Editing a minibinder against a bacterial CopC domain-containing protein

The surface covered by this binder ran from the loops near the target's N-terminus onto neighbouring strands, mixing aromatic side chains, exposed backbone and a few charges. The target was a bacterial CopC domain-containing protein, and its partner was a 94-residue minibinder. All structures and binding effects here were model predictions, and experiments might show something different.

The target sequence: MRTSLAIAALLGLLGSQAAVPHAFPEQAEPRVGAVTDGLPSQVRIWFDADLEPAFSTLRVLDAQGRQVNRDPGQVNAEQERLLEARLPPLPPGVYHVFWRVIARDGHATEGDYTFTVGR

The starting binder: MSEPFRRFRERQSRWLSDEALEKFLERFPEEKFERLQEALVRRGLLAPPGEPGSDFNVVEFSSGSFYVVLPEPDGGTSALRFPNEEALDEWIRQ

Structure prediction before any mutation:
Amino acid sequence: MRTSLAIAALLGLLGSQAAVPHAFPEQAEPRVGAVTDGLPSQVRIWFDADLEPAFSTLRVLDAQGRQVNRDPGQVNAEQERLLEARLPPLPPGVYHVFWRVIARDGHATEGDYTFTVGR
Amino acid sequence: MSEPFRRFRERQSRWLSDEALEKFLERFPEEKFERLQEALVRRGLLAPPGEPGSDFNVVEFSSGSFYVVLPEPDGGTSALRFPNEEALDEWIRQ
């Protein structure tokens, strides 16, 4: 019985899937699309799975495509689901976050979003 | 508003700004959430509402892809990928 149900479930999943990445973002500061009312000191993204520190990256670009985070993004040593990068004081404007993470099972996930530093 | 949808909105609010959440919910109102939930339960991919393992998430990337993120018994997650919202909508209807 379980074998038959597993086969049916797998066939249904194959009909809808191209890939099954394992670490997805669940929280961000600044949040996606936010207009901040102060200067953010960092970008932080919490994921739903533990991250491999090697090869996980976070880049913050300004509207001219220049990277503004001097230190590379890194997985927090005490919170293995947290990817973060410190920011210098940023002028008002739109900033583009690009992230790429590798979960403990070896699958890579990547994405991007924006936030706006307000006056 | 149902309790499962309230928790879903709360999860989305930790990721999306208030404005982005409002726009997302215009495309993903409670009725669509309920149809997706029913489709997931019907297919054996999600526990019925009110039971452990009944919460799921939806993530849209800037590419337009949608991921439906599902709890696993071991505490991890798995996901269904849809290349666009139309593909997700069609899957819900099946």

At the outset, binder residues S13 to D18 lay along the target stretch from P25 to A34, making several backbone hydrogen bonds. Nearby, the binder's sheet presented F61, Y67, V69 and A79 to target F24. Each variant was made from, and compared with, the parent sequence, meaning the best design up to that point.

1. With Y67W and A79P together, predicted affinity fell. Both binder positions still met target F24, and the proline also reached target H22, but binder F61 lost its contact with F24. The larger ring may have crowded this cluster, or proline may have suited the strand poorly.

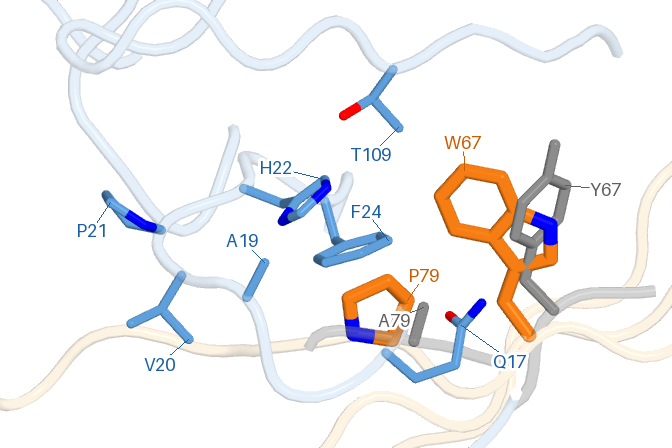
Binder edits A79P and Y67W near target H22 and F24, with old side chains gray, new ones orange and target residues blue. In every panel, a dashed line is a polar contact in that particular model; a bond that most other predictions lack is treated as absent in the text.

2. The variant carrying R11E and L16K scored far below the parent sequence. Binder R11 had grazed target E26, and L16 had rested against target V32; afterwards, the binder could not be placed reliably. An acid near another acid and a charge against valine were both plausible liabilities.

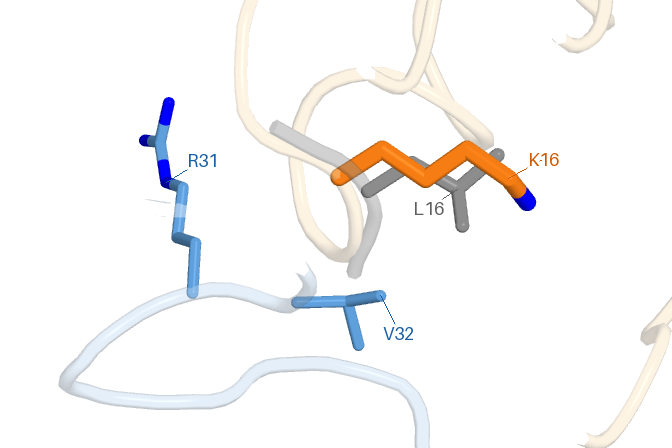
The binder's L16K edit beside target R31 and V32.

3. Pairing L16V with W91L decreased predicted affinity. The valine kept leucine's contact with target V32, while binder position 91, previously without a stable partner, now brushed target L14. A shorter, branched residue may have fitted the binder's loop less well, although the contacts offered no clear explanation.

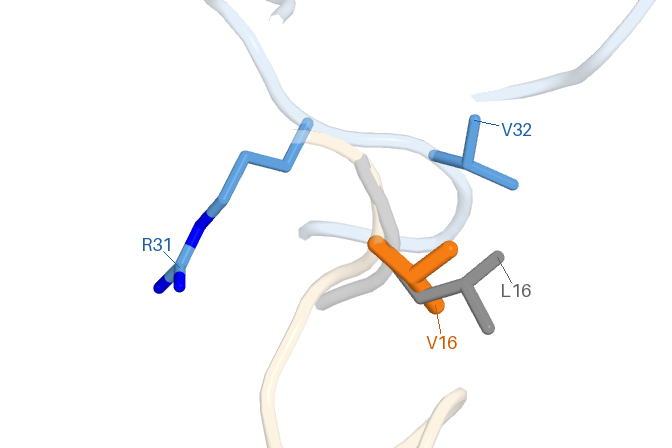
Binder L16V with target R31 and V32.

4. D18Q and Y67F left predicted affinity about level. The glutamine gave up the salt bridge to target R31, phenylalanine stayed against target F24, and binder S78 gained a contact with target A19. Neither the salt bridge nor the tyrosine hydroxyl seemed essential, though opposing effects could have cancelled.

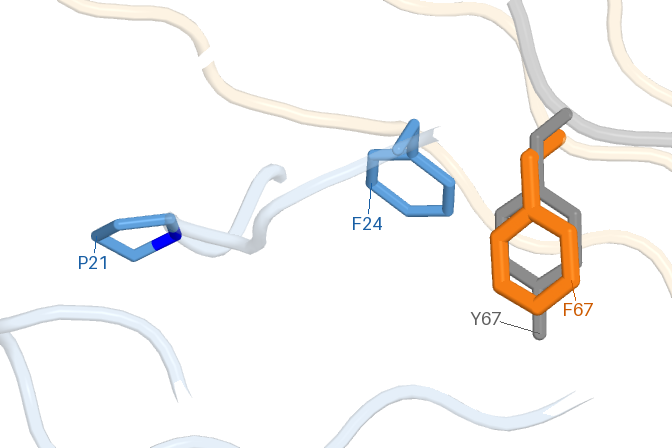
Binder Y67F next to target P21 and F24.

5. Predicted affinity fell with W15S and R81N. The binder's tryptophan had spanned target P25, Q27, A28, V32 and Y113, whereas serine kept only Q27 and the backbone hydrogen bond to V32. Binder position 81 went from skimming target S16, Q17 and A18 to skimming Q17 alone. Losing the broad indole surface was the likelier cause, but it was not tested separately.

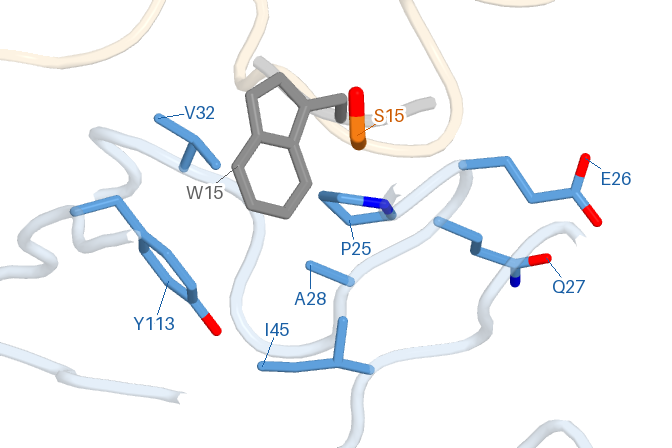
Binder W15S among target P25, Q27, A28, V32 and Y113.

6. A20V increased predicted affinity by a large margin, and this variant became the parent sequence. The alanine, in the binder's second helix, had made glancing contact with target V32, and valine extended that light touch to G33. So small a difference hardly explained the gain. Perhaps the extra nonpolar bulk filled space at the rim or steadied the adjoining binder loop.

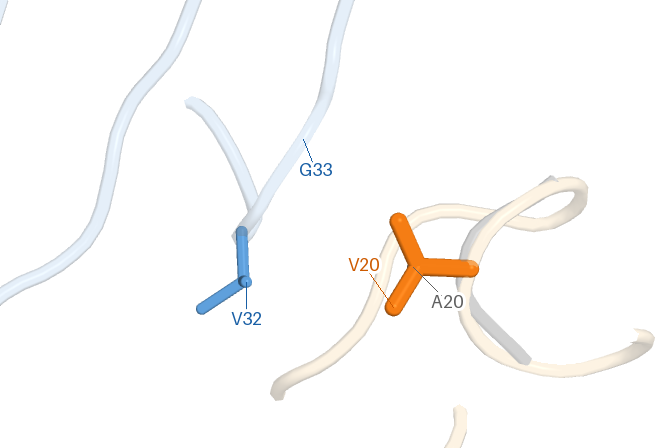
The binder's A20V edit beside target V32 and G33.

7. When R14E and D18E were combined, predicted affinity fell steeply. Binder E14 preserved the contact with target Q27 and the backbone bond to A28, and it formed a salt bridge with target R31 while binder position 18 lost its own. The new pairing evidently did not compensate, possibly because E14 also brought negative charge near target E26.

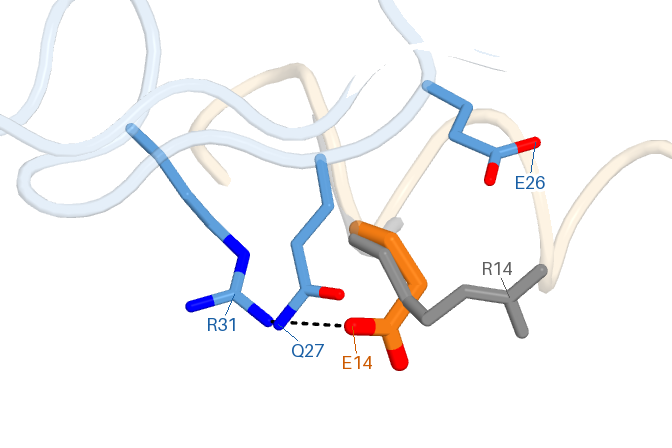
Binder R14E with target E26, Q27 and R31.

8. P4A scored below the parent sequence. Neither residue at this position in the binder's first helix held a lasting contact with the target, yet the binder shifted, and its V20 settled against target V32. The cost was presumably indirect, perhaps arising from the loss of proline's rigidity.

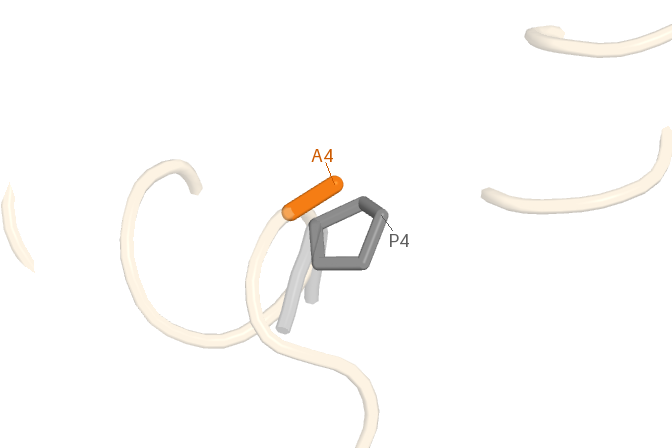
Binder P4A, with no target residue near enough to draw.

9. W15F came with Y67W, and predicted affinity decreased. Phenylalanine retained most of the tryptophan's partners and added target E26, but no longer reached target Y113. Binder position 67 exchanged target V20 for H22 while staying on F24. Elsewhere, binder V20 moved against target V32, and binder F61 lost target T109. Either ring replacement could have been responsible.

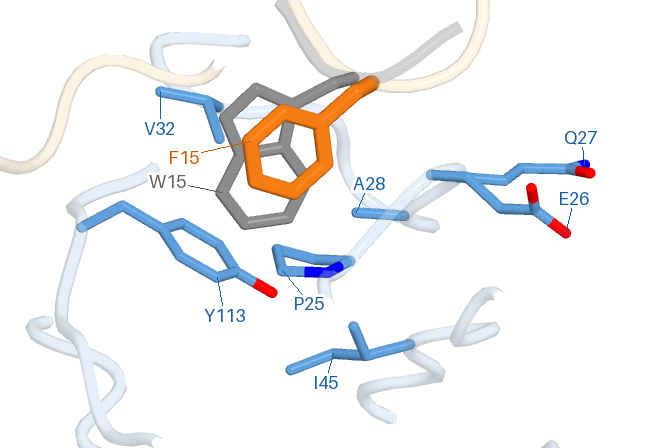
Binder W15F among target P25, E26, V32 and Y113.

10. Combining Y67W with T77E produced a large fall in predicted affinity. The tryptophan again traded target V20 for H22. Binder T77 had made a backbone hydrogen bond with target H22, whereas glutamate lay against target D48. Repulsion between the acids probably contributed, and a new contact between binder S78 and target A19 did not offset the loss.

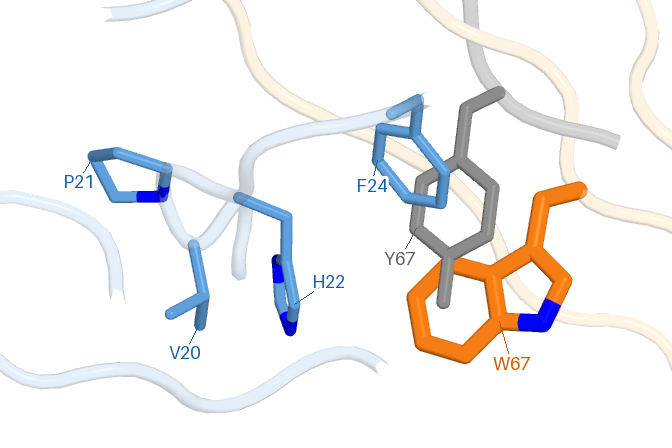
Binder Y67W beside target V20, H22 and F24.

11. With F82H, predicted affinity decreased. The phenylalanine, on the binder's third strand, had lightly touched target Q17. Histidine found no consistent partner, and binder Y67 slipped away from target V20. Since the original contact was so faint, the more polar ring may have acted by unsettling the binder's own sheet.

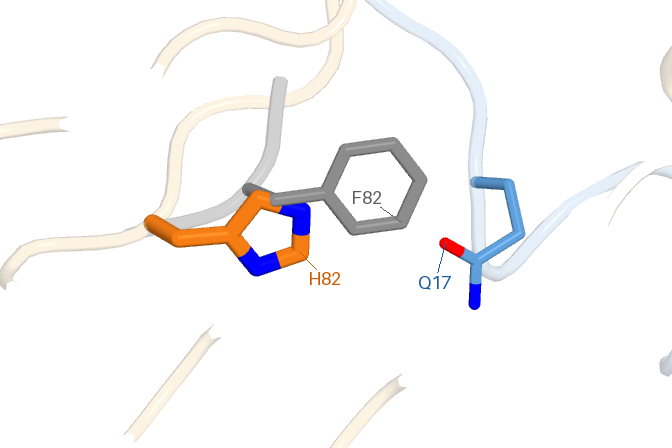
Binder F82H near target Q17.

12. The W91M variant scored below the parent sequence. In that parent, this tryptophan in the binder's fourth helix just reached target Q17, a contact methionine did not maintain. The large ring may also have supported the binder's fold, as the interface change alone explained little.

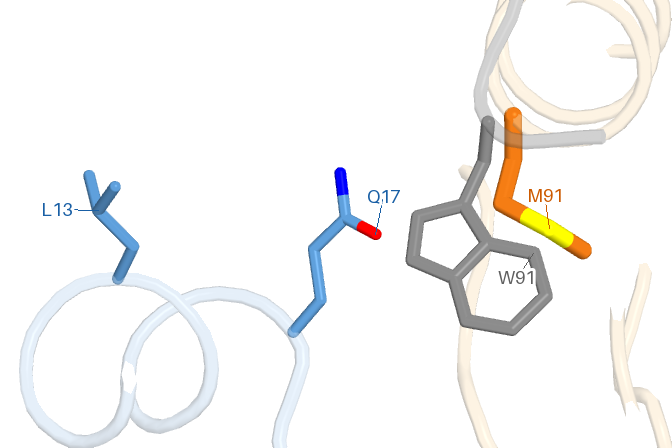
Binder W91M with target L13 and Q17.

13. Predicted affinity decreased sharply with S17W and V69D, and no dependable bound arrangement emerged. Binder S17 had hydrogen-bonded to the backbone of target V32 and nestled against A34, while binder V69 had touched target F24. Tryptophan may have been too big for the first site, and aspartate too costly to strip of water at the second.

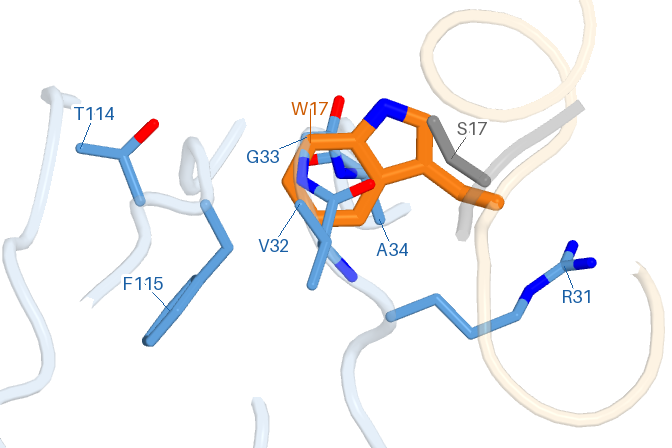
Binder S17W, laid onto the earlier design's pose, near target V32, G33 and A34.

14. F61Y plus Y67F scored about the same as the parent sequence. The binder shifted, and its position 61 kept target F24 and W99 while exchanging T109 for E110. Binder F67 held target F24 but let go of target V20. This patch appeared to accept either six-membered ring, at least in this combination.

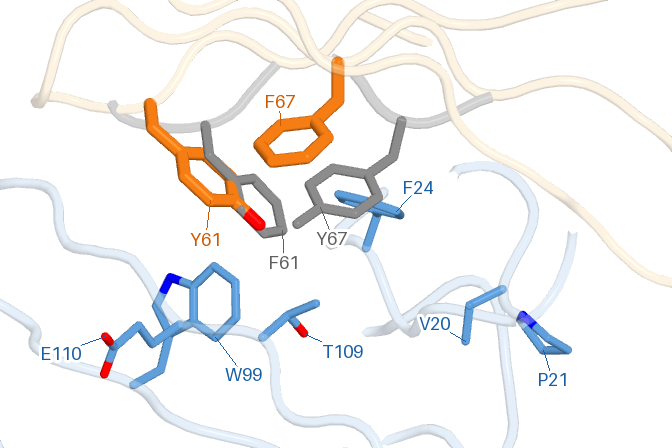
Binder F61Y and Y67F with target F24, W99, T109 and E110.

15. After V69Y, predicted affinity fell a long way. Tyrosine still contacted target F24 from the binder's second strand, but binder F61 lost target T109 and binder Y67 lost target V20. A bulky ring in place of compact valine probably disturbed the fit of the surrounding sheet.

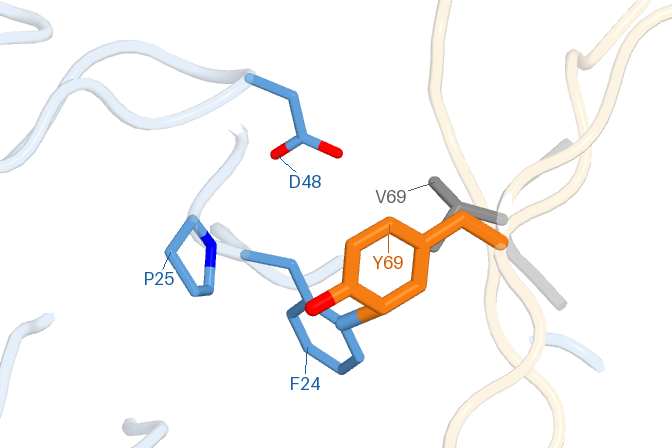
Binder V69Y beside target F24, P25 and D48.

16. W15L together with Y67W scored below the parent sequence. Leucine kept the backbone bond to target V32 and picked up E26, but lost A28 and Y113. The binder moved, its position 67 losing target V20 and its F61 losing target T109. Hydrophobicity without tryptophan's reach seemed insufficient at position 15, although the second edit clouded that reading.

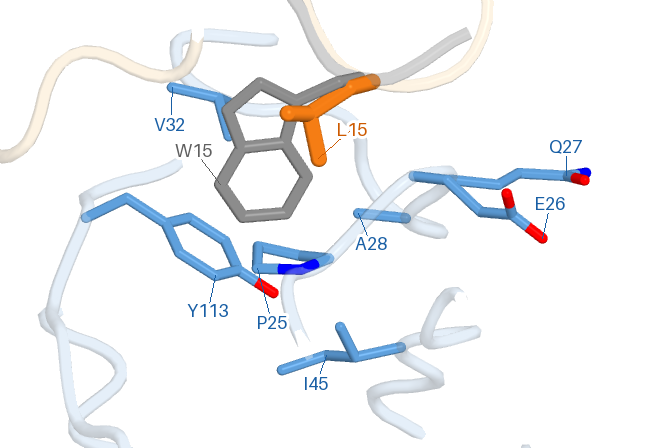
Binder W15L among target P25, A28, V32 and Y113.

17. On its own, Y67W decreased predicted affinity. The binder's ring remained on target F24 and again touched H22 in place of V20. This isolated a cost for tryptophan, plausibly from excess bulk, which may also have contributed to the earlier losses in variants carrying it.

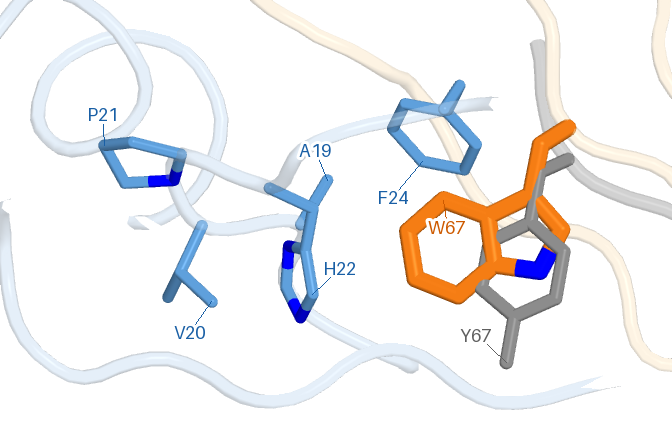
Binder Y67W with target V20, P21, H22 and F24.

18. Predicted affinity rose with S63D and F66W, and both edits were kept. Neither binder position, one in a loop and the other in the second strand, engaged the target steadily before or after, and binder Y67 even lost target V20. The contacts did not explain the rise; either edit might have helped organize the binder's sheet.

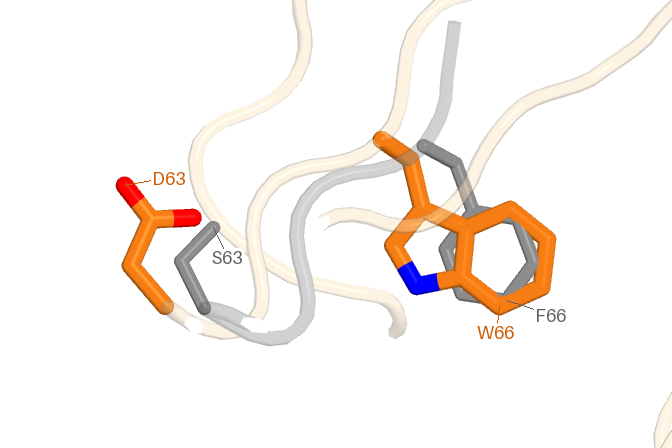
Binder S63D and F66W, with no target residue near enough to draw.

The best design overall carried A20V, S63D and F66W. It scored far above the starting binder, and its interface was predicted with confidence.

Its sequence: MSEPFRRFRERQSRWLSDEVLEKFLERFPEEKFERLQEALVRRGLLAPPGEPGSDFNVVEFSDGSWYVVLPEPDGGTSALRFPNEEALDEWIRQ

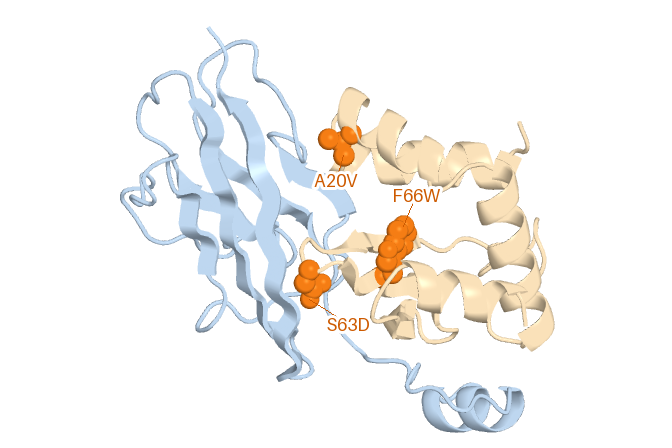
The whole final complex, with the target pale blue, the binder pale orange, and the A20V, S63D and F66W side chains as orange spheres.

Taken together, the predictions favored a binder that held two neighbouring patches. On the first, binder residues 13 to 17 hydrogen-bonded along the target, with W15 reaching Y113, nonpolar L16 against V32 and small S17 beside A34. Every variant replacing one of these three scored lower, though always with a second edit present. Valine was strongly preferred to alanine at binder position 20, while the salt bridge from binder D18 seemed dispensable.

Around target F24, the predictions favored phenylalanine or tyrosine at binder positions 61 and 67, compact valine at 69 and, less certainly, alanine at 79. Outside the main contacts, they favored keeping binder P4, F82 and W91 and adding D63 with W66. The things to avoid were oversized rings at binder positions 67 and 69 and, judging from paired edits, charges against target V32 or F24 and acids near target E26 or D48.